How can a small helical protein cover a surface where greasy methionine, leucine and aromatic side chains lie among histidines and charged groups? Burying the nonpolar parts is generally favorable, but any polar group that loses its water needs a new partner. This is the problem posed by a largely helical site on TraM, a transcriptional repressor from Brucella intermedia.

Target sequence: MDDDHLPFDGEVELRPVIGLTRVLGREDLESLTVDALVEHRKLAAKAEALFGDLPEEQRNGISPGGPAYLGYVKAMIAMHAQMTALSSLLGVLGYVPAVPEP

Starting design, an 86-residue minibinder: MKSIEEIEKELKELEKEAKKAFGKDAVKMVRELSRGLRENVEENMSPEDHMKLFKKYSKETEKMIEILFEGNKEMKEELEKKLGLN

Predicted starting complex, target first:
């Protein structure tokens, strides 16, 4: 089975997640992953709600800026960060397969 | 970049491949979905287009995780408990 990681210098950023999770058993990793999915759904819903509250000129990108737009941007940033965290945890889970390693 | 229709076609093919692998590659497919989202977001993309793209990738990500959950009943039960489902 060949590796499945992306050609991405962000592998350095994955090392802190590996360090934090290396000592955890599979059950704890699974719990973290479930928690990350729940958080992803919450942040996605928040971002969508804030998007929906934007005036049309902000939704279409014509009139950026202001508090409502900034709230949307913050929510989207948080949501993208959470998606990266979820992906990282799934990568850690995939590294701990059912087949034992030497 | 790619149109929404092209992205939808690619997402459906990824879902089909994950189901054929009985969930073994669902983790890999989620990572590919995350990369695809980053690669298809354009620097001048409107908030509306960005939200449409994100919603499609987020939906496919959840489908891949559900496939993984079919192979891990404990994770599925924990998720349902935390969401108030039974």
């Amino acid at each position: 089975m060949d590796d499945d990681h992306l050609p991405f210098d962000g592998e350095v950023e994955l090392r802190p997640v590996i360090g934090l999770t290396r000592v955890l058993g599979r059950e704890d990793l699974e719990s973290l992953t479930v928690d990350a999915l729940v958080e992803h759904r919450k942040l996605a819903a928040k971002a969508e709600a804030l998007f929906g509250d934007l005036p049309e000129e902000q939704r279409n990108g014509i009139s950026p800026g202001g508090p409502a737009y900034l709230g949307y941007v913050k929510a989207m940033i948080a949501m993208h960060a959470q998606m990266t965290a979820l992906s990282s945890l799934l990568g850690v889970l995939g590294y701990v397969p059912a087949v034992p390693e030497p | 970049m790619k149109s929404i229709e092209e992205i939808e076609k690619e997402l459906k093919e990824l879902e089909k491949e994950a189901k054929k692998a009985f969930g073994k590659d669902a983790v890999k497919m989620v990572r590919e979905l995350s990369r695809g989202l980053r690669e298809n977001v354009e620097e001048n993309m409107s908030p509306e287009d960005h939200m449409k793209l994100f919603k499609k990738y987020s939906k496919e990500t959840e489908k891949m995780i559900e496939i993984l959950f079919e192979g891990n009943k404990e994770m599925k039960e924990e998720l349902e408990k935390k969401l108030g489902l039974n």

Every structure and outcome here is computed, and none comes from measurement. Each step makes one or more replacements in the binder and compares the result with the incumbent, the best design so far.

Step 1. Binder L37, on helix 2, lies against target H80 and M83. What does L37->Y do?

Prediction: The replacement is predicted to be harmful, and the starting design remains the incumbent. The variant cannot be placed reliably on the target, perhaps because the larger ring does not fit this binding arrangement.

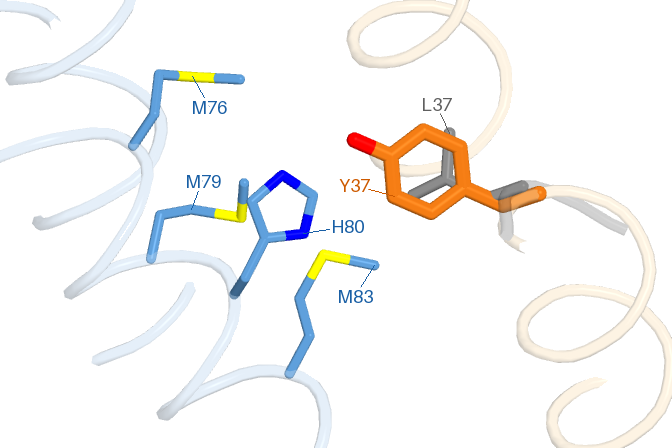
L37->Y near target M76, M79, H80 and M83, with the old side chain gray, the new one orange and target residues blue. In every panel, a dashed line is a polar contact in that particular model; some don't hold up in repeat predictions, and the text doesn't count them.

Step 2. Binder F69, on helix 3, touches target V34 and L37, while binder L37 meets target H80 and M83. How does L37->Y + F69->D fare?

Prediction: The pair is predicted to be very helpful and becomes the incumbent. The binder shifts, with Y37 keeping the leucine's partners and adding a hydrogen bond to target H80, which binder H50 releases. Binder D69 meets target A98, binder K24 forms a backbone hydrogen bond with target G94, and binder R31 hydrogen-bonds to target S87. Since tyrosine alone is harmful, giving up the phenylalanine's nonpolar contacts may permit a pose that suits it.

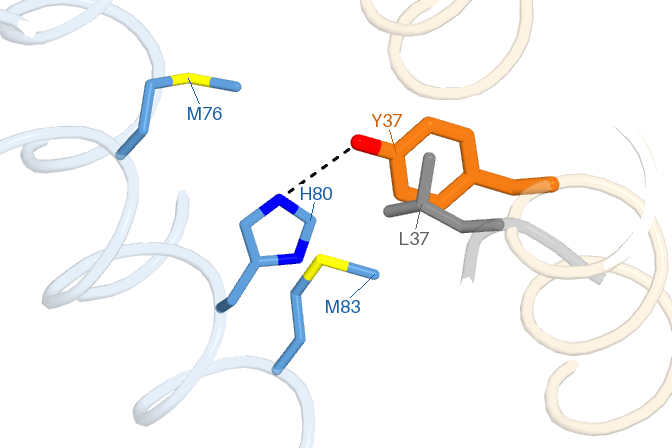
L37->Y beside target M76, H80 and M83.

Step 3. Binder P47, at the start of helix 3, nestles among target F51, R59, G61, Y69 and Y72. What follows from P47->V?

Prediction: Valine is predicted to be very harmful, so proline stays. No dependable complex emerges. Proline's compact ring probably both fits the aromatic pocket and sets the backbone where the helix begins.

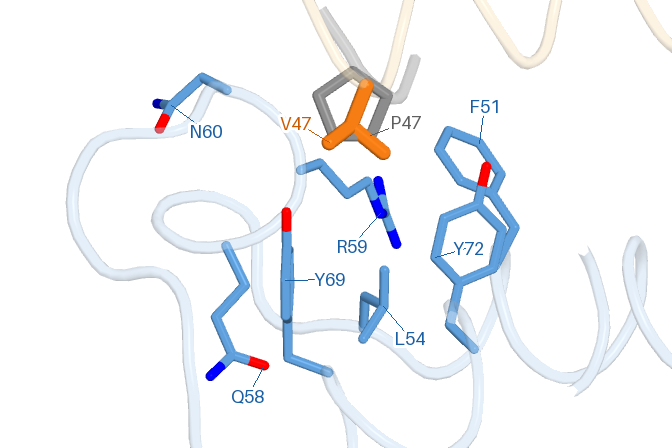
P47->V among target F51, R59, Y69 and Y72.

Step 4. Binder A26, on helix 2, touches target V96. What is the effect of A26->L?

Prediction: This is predicted to be severely harmful, and alanine is kept. The binder's position becomes uncertain, suggesting that there is little room for a longer side chain beside this target loop.

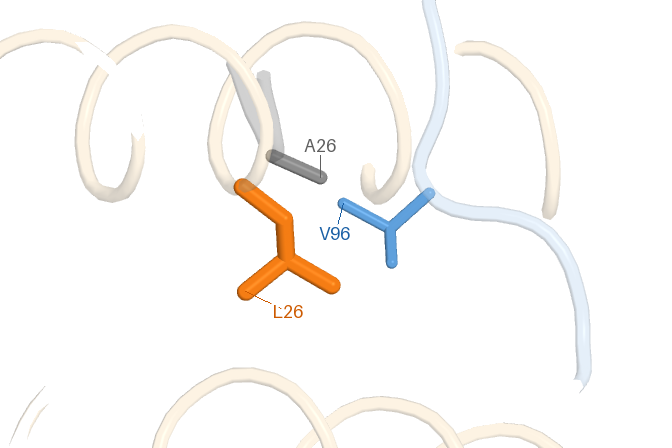
A26->L next to target V96.

Step 5. Binder R35, on helix 2, makes no lasting contact with the target. What happens with R35->Q?

Prediction: The change is predicted to be harmless but brings no advantage, so the incumbent stands. Glutamine also stays clear of the target. Binder R38 and Y57 reach target M83, while binder V30 and S46 lose target L90 and N60, respectively. The charge at position 35 appears dispensable.

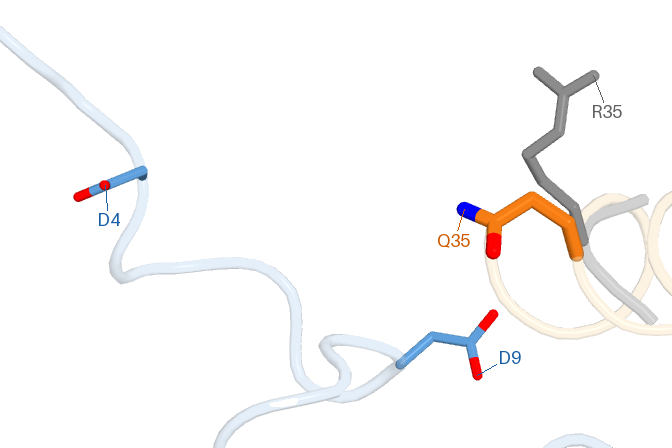
R35->Q with target D4 and D9.

Step 6. Binder R31, on helix 2, hydrogen-bonds to the side chain and backbone of target S87, and binder E62, on helix 3, forms a salt bridge with target R41. What comes of R31->Y + E62->K?

Prediction: Together they are predicted to be harmful, and neither is kept. Binder Y31 rests against target P7, F8 and S87 and hydrogen-bonds to the target backbone at S87 and G91. Binder K62 finds no partner, and binder S46 loses target N60. Trading a salt bridge for like charges may outweigh the tyrosine's contacts, though either replacement could be responsible.

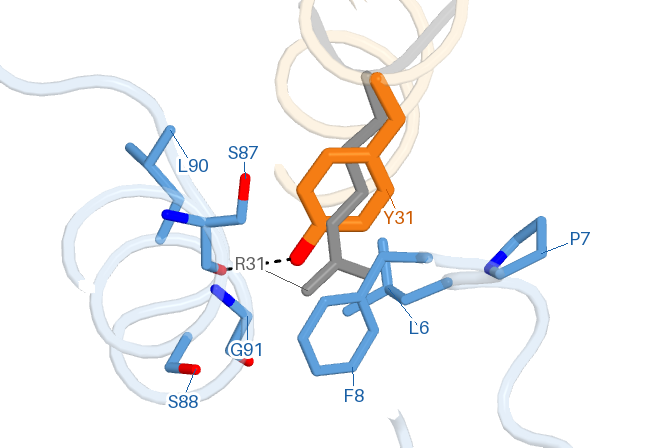
R31->Y near target P7, F8, S87 and G91.

Step 7. Binder H50, on helix 3, leans on target M76. How does the design respond to H50->M?

Prediction: Methionine is predicted to be very harmful and is not adopted. The binder has no well-defined placement. Although methionine might seem a natural partner for another methionine, a flexible chain may be a poor substitute for histidine's compact, polar ring.

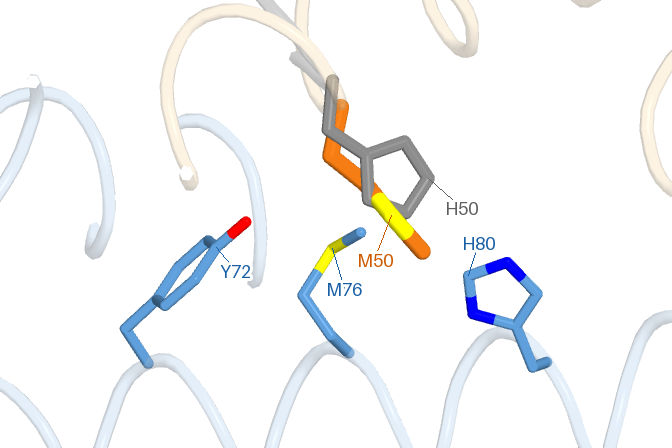
H50->M beside target Y72, M76 and H80.

Step 8. Binder K19 sits on helix 1 with no regular partner on the target. What does K19->E do?

Prediction: The charge reversal is predicted to be strongly harmful, so lysine remains. The modelled complex becomes unreliable, which direct contacts do not explain. An altered charge balance within the binder is one possibility.

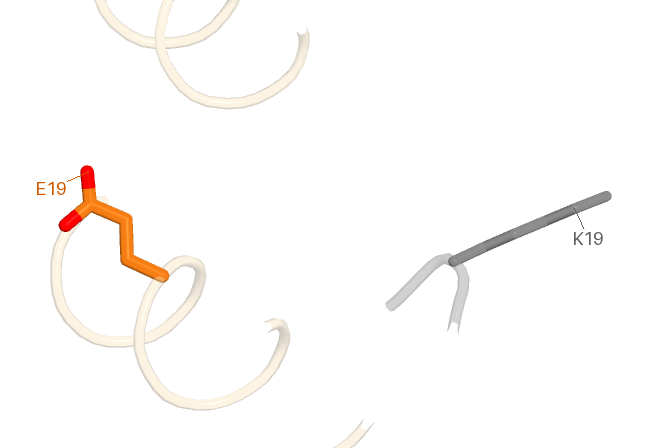
K19->E, with the variant laid onto the incumbent's pose and no target residue close enough to draw.

Step 9. Binder V27, on helix 2, fits against target L90, G94 and Y95, and binder I65, on helix 3, touches target L37. What is expected of V27->F + I65->L?

Prediction: The combination is predicted to be very harmful, and the incumbent holds. No binding arrangement is convincing. Phenylalanine may crowd the target loop that valine fits against, but the change in branching at binder position 65 could also contribute.

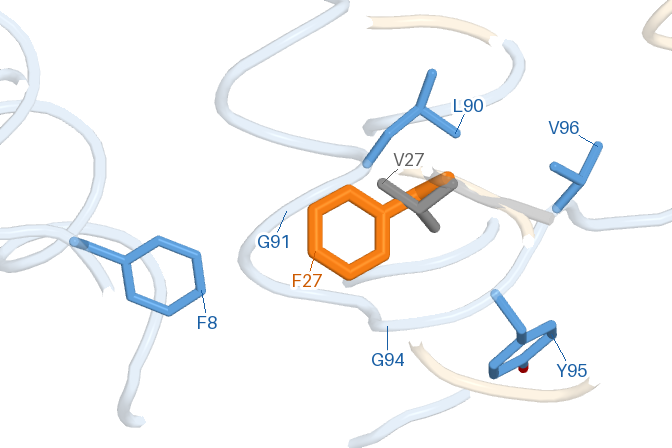
V27->F among target F8, L90, G94, Y95 and V96.

Step 10. Binder A26 adjoins target V96, and binder E62 pairs with target R41. Where does A26->L + E62->R leave the design?

Prediction: These replacements are predicted to be highly harmful, and both are dropped. Binder L26 still touches target V96, but binder L68 loses that residue, and binder V30 and P47 lose target L90 and G61, respectively. The salt bridge is gone too. Leucine is already very harmful alone in step 4, so the cost of the arginine remains unclear.

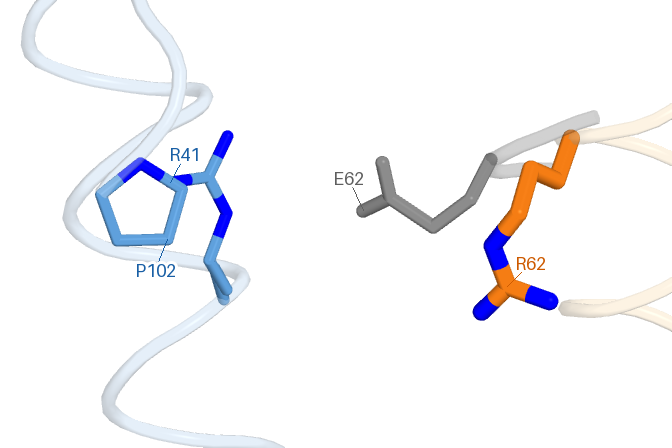
E62->R with target R41 and P102.

Step 11. Binder A18, on helix 1, has no persistent target contact, whereas binder M51, on helix 3, lies against target E48, F51 and Y72. What results from A18->L + M51->L?

Prediction: The incumbent stays, as the pair is predicted to be very harmful. The variant lacks a trustworthy pose. Leucine might crowd the binder's own fold at position 18 or fit the target poorly at position 51, and this step cannot separate the two.

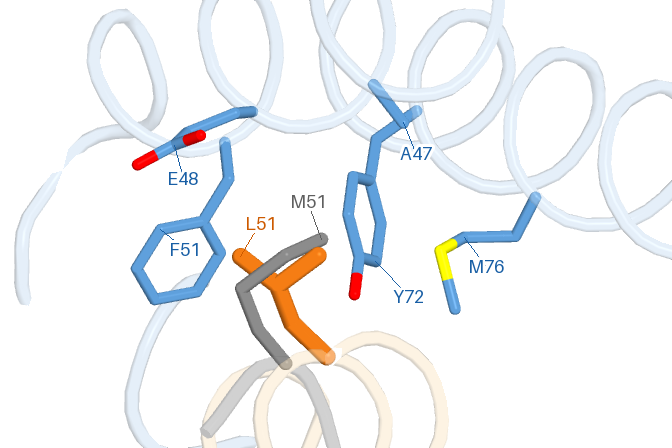
M51->L near target E48, F51, Y72 and M76.

Step 12. With binder M51 still against target E48, F51 and Y72, what does M51->I do alone?

Prediction: Isoleucine is predicted to be very harmful, so methionine is retained. The new side chain keeps target E48 and F51 and exchanges Y72 for M76. Being nonpolar is apparently not enough, and methionine's long, unbranched chain probably follows this surface better.

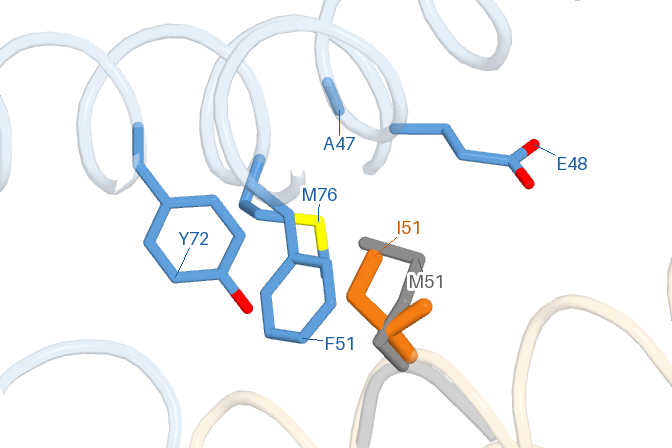
M51->I near target E48, F51, Y72 and M76.

Step 13. Binder Y37 touches target H80 and M83 and hydrogen-bonds to the histidine. What happens on reverting it with Y37->L?

Prediction: The reversion is predicted to be strongly harmful, and tyrosine stays. Leucine touches the same residues but cannot make the hydrogen bond. Binder H50 bonds to target H80 instead, and binder M51 gains target M76. Read with steps 1 and 2, this suggests that binder Y37 and D69 work together, since neither alone matches the pair.

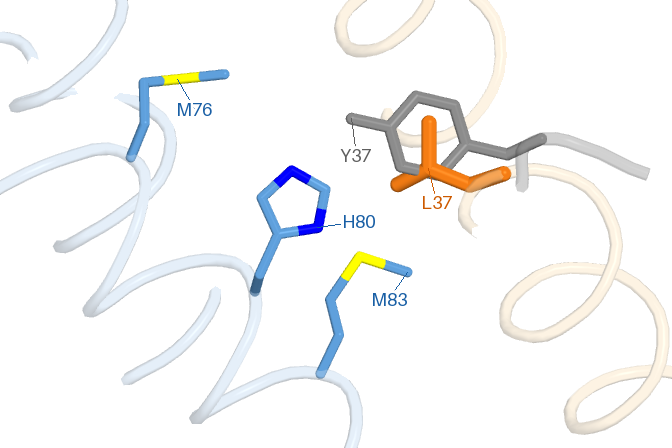
Y37->L beside target M76, H80 and M83.

Step 14. On helix 3, binder H50 contacts target M76 and binder K55 forms a salt bridge with target E48. How does H50->Y + K55->G turn out?

Prediction: It is predicted to be severely harmful, leaving the incumbent in place. The binder cannot be positioned with confidence. Glycine removes the charged side chain and tends to destabilize helices, while tyrosine adds bulk, so either or both may be at fault.

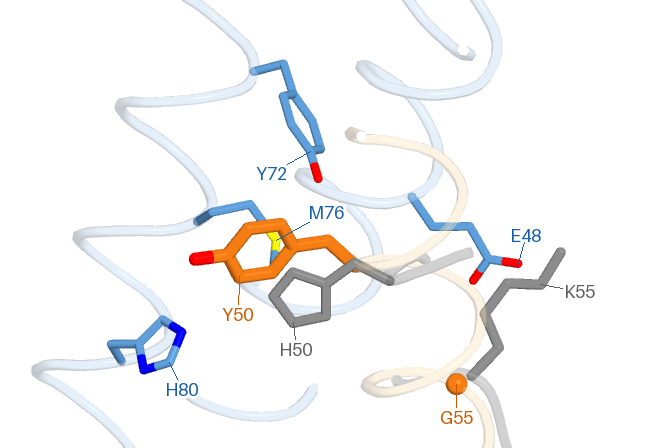
H50->Y + K55->G with target E48, Y72, M76 and H80.

Step 15. Binder P47 occupies the pocket formed by target F51, R59, G61, Y69 and Y72. What is the effect of P47->D?

Prediction: Aspartate is predicted to be very harmful and is not carried forward. No credible pose results. Burying a carboxylate among aromatic rings is probably costly, even near an arginine, and the similar result with nonpolar valine points to a need for proline's particular shape.

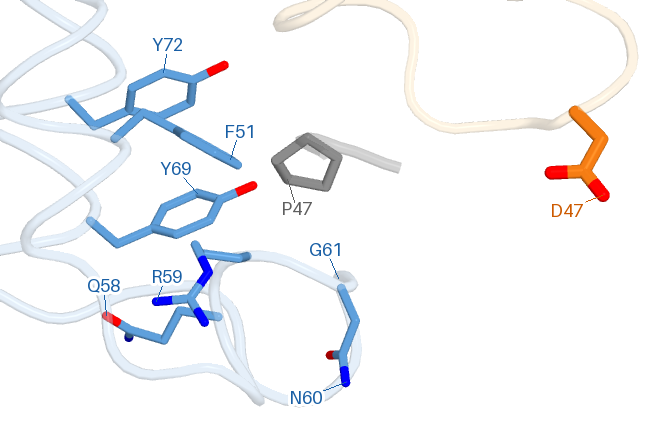
P47->D, with the variant laid onto the incumbent's pose, among target F51, R59, Y69 and Y72.

Step 16. Binder S34, on helix 2, only grazes target M83. What follows from S34->L?

Prediction: Leucine is predicted to be helpful, and this variant becomes the incumbent. Binder L34 settles against target M83, as does binder R38, which also hydrogen-bonds to target T84 and the backbone of target H80. Meanwhile binder S46 loses target N60, and binder P47 loses target F51 and Y72. The likely benefit is that leucine covers a methionine that the small, polar serine hardly reaches.

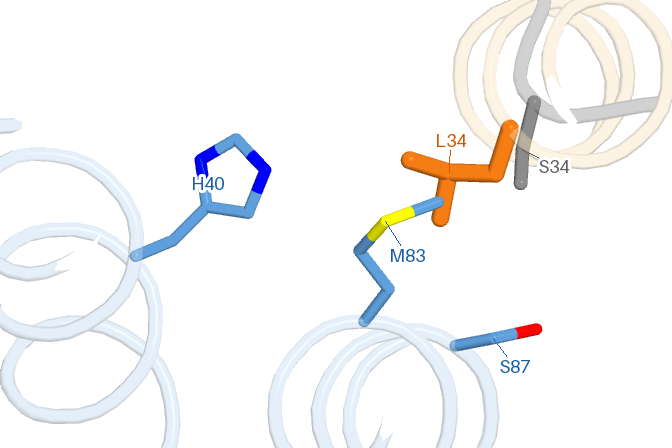
S34->L near target H40, M83 and S87.

Step 17. Binder T61, on helix 3, has only a glancing contact with target H40. What does T61->L do?

Prediction: This replacement is predicted to be helpful and joins the incumbent. Leucine itself still only brushes target H40. Binder P47 regains target F51 and Y72, and binder M51 gains target M76, while binder R38 gives up its contacts from step 16. The benefit may be indirect, since leucine favors a helix more than threonine does and could steady helix 3.

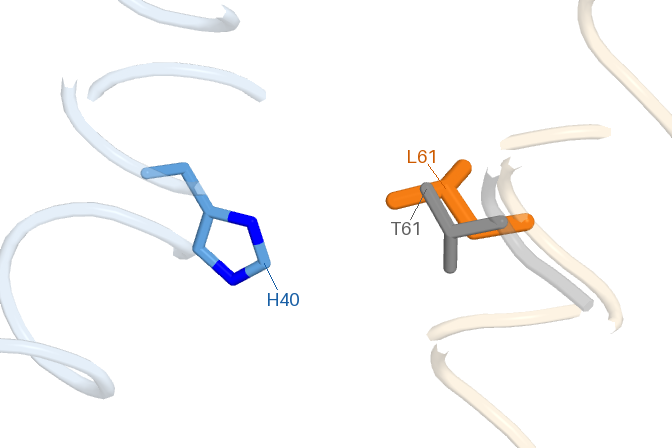
T61->L next to target H40.

Step 18. Binder F54, on helix 3, rests on target A44 and M79. How does F54->L fare?

Prediction: The exchange is predicted to be harmless, with no clear gain, so the incumbent keeps phenylalanine. Leucine holds on to target M79 and trades A44 for M76. This patch seems to accept either an aromatic or an aliphatic side chain.

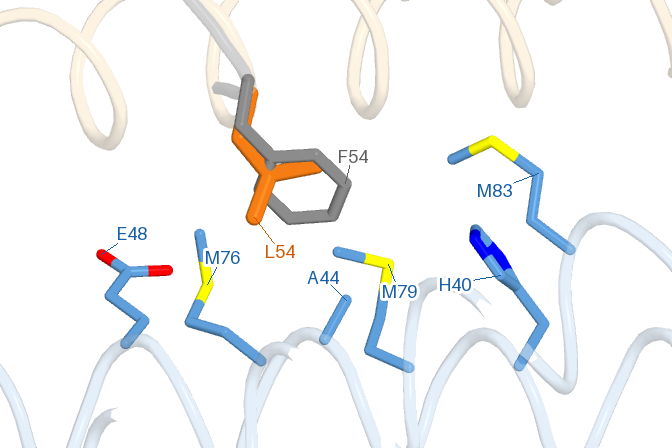
F54->L among target A44, M76, M79 and M83.

Step 19. Binder H50 still lies against target M76. What comes of H50->Y by itself?

Prediction: Tyrosine is predicted to be harmful, and histidine stays. The new ring loses target M76 and only skims target Y72, although binder I65 gains target V99. Since methionine also does poorly here, histidine's size and shape probably matter more than aromatic or nonpolar character alone.

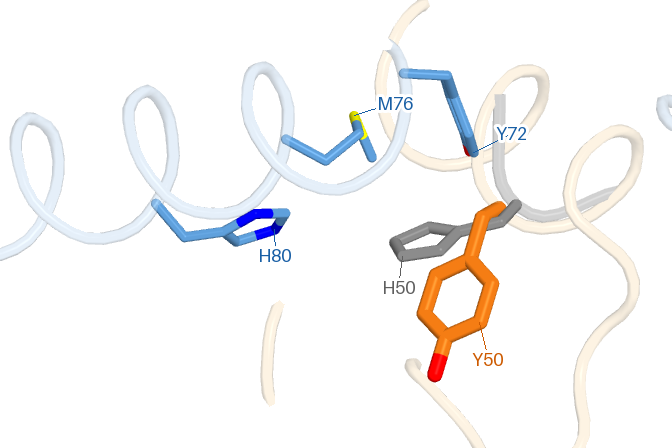
H50->Y beside target Y72, M76 and H80.

The best design overall is the incumbent from step 17, which carries S34->L + L37->Y + T61->L + F69->D. It is predicted to be far better than the start, and its interface is modelled with confidence.

Final sequence: MKSIEEIEKELKELEKEAKKAFGKDAVKMVRELLRGYRENVEENMSPEDHMKLFKKYSKELEKMIEILDEGNKEMKEELEKKLGLN

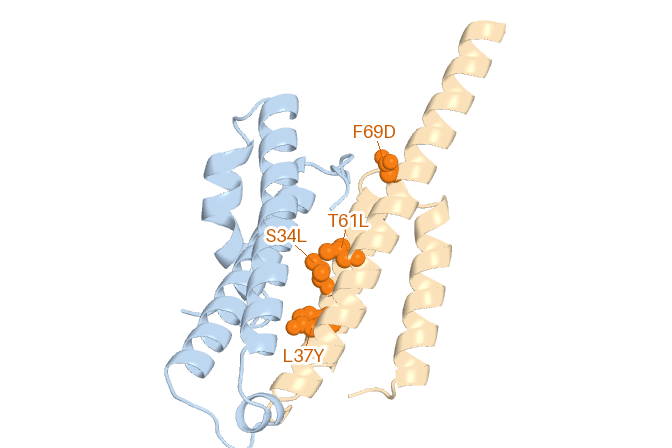
The whole final complex, with the target pale blue, the binder pale orange and the side chains that differ from the start as orange spheres.

What does this target want from a binder? Along binder helix 2, the predictions favor leucine at position 34 to cover target M83, and tyrosine at 37 to hydrogen-bond to target H80, provided aspartate replaces phenylalanine at binder position 69. Small nonpolar side chains at binder A26, V27 and V30 meet the target stretch from L90 to V96. Beside them, binder K24 and R31 supply hydrogen bonds to target G94 and S87, respectively.

Along binder helix 3, the predictions favor proline at 47 in the aromatic pocket, histidine at 50 against target M76, and methionine at 51 across target E48 and F51. Binder position 54 takes phenylalanine or leucine over target M79, and position 61 does better with leucine than threonine. Binder K55 and E62 face opposite charges at target E48 and R41 and seem worth keeping, although they are replaced only in combination with other residues.

The predictions argue against extra bulk at binder position 26, valine or aspartate at 47, methionine or tyrosine at 50, and isoleucine at 51. They also disfavor reversing the charge of binder K19, so a position without target contacts cannot be assumed free to change.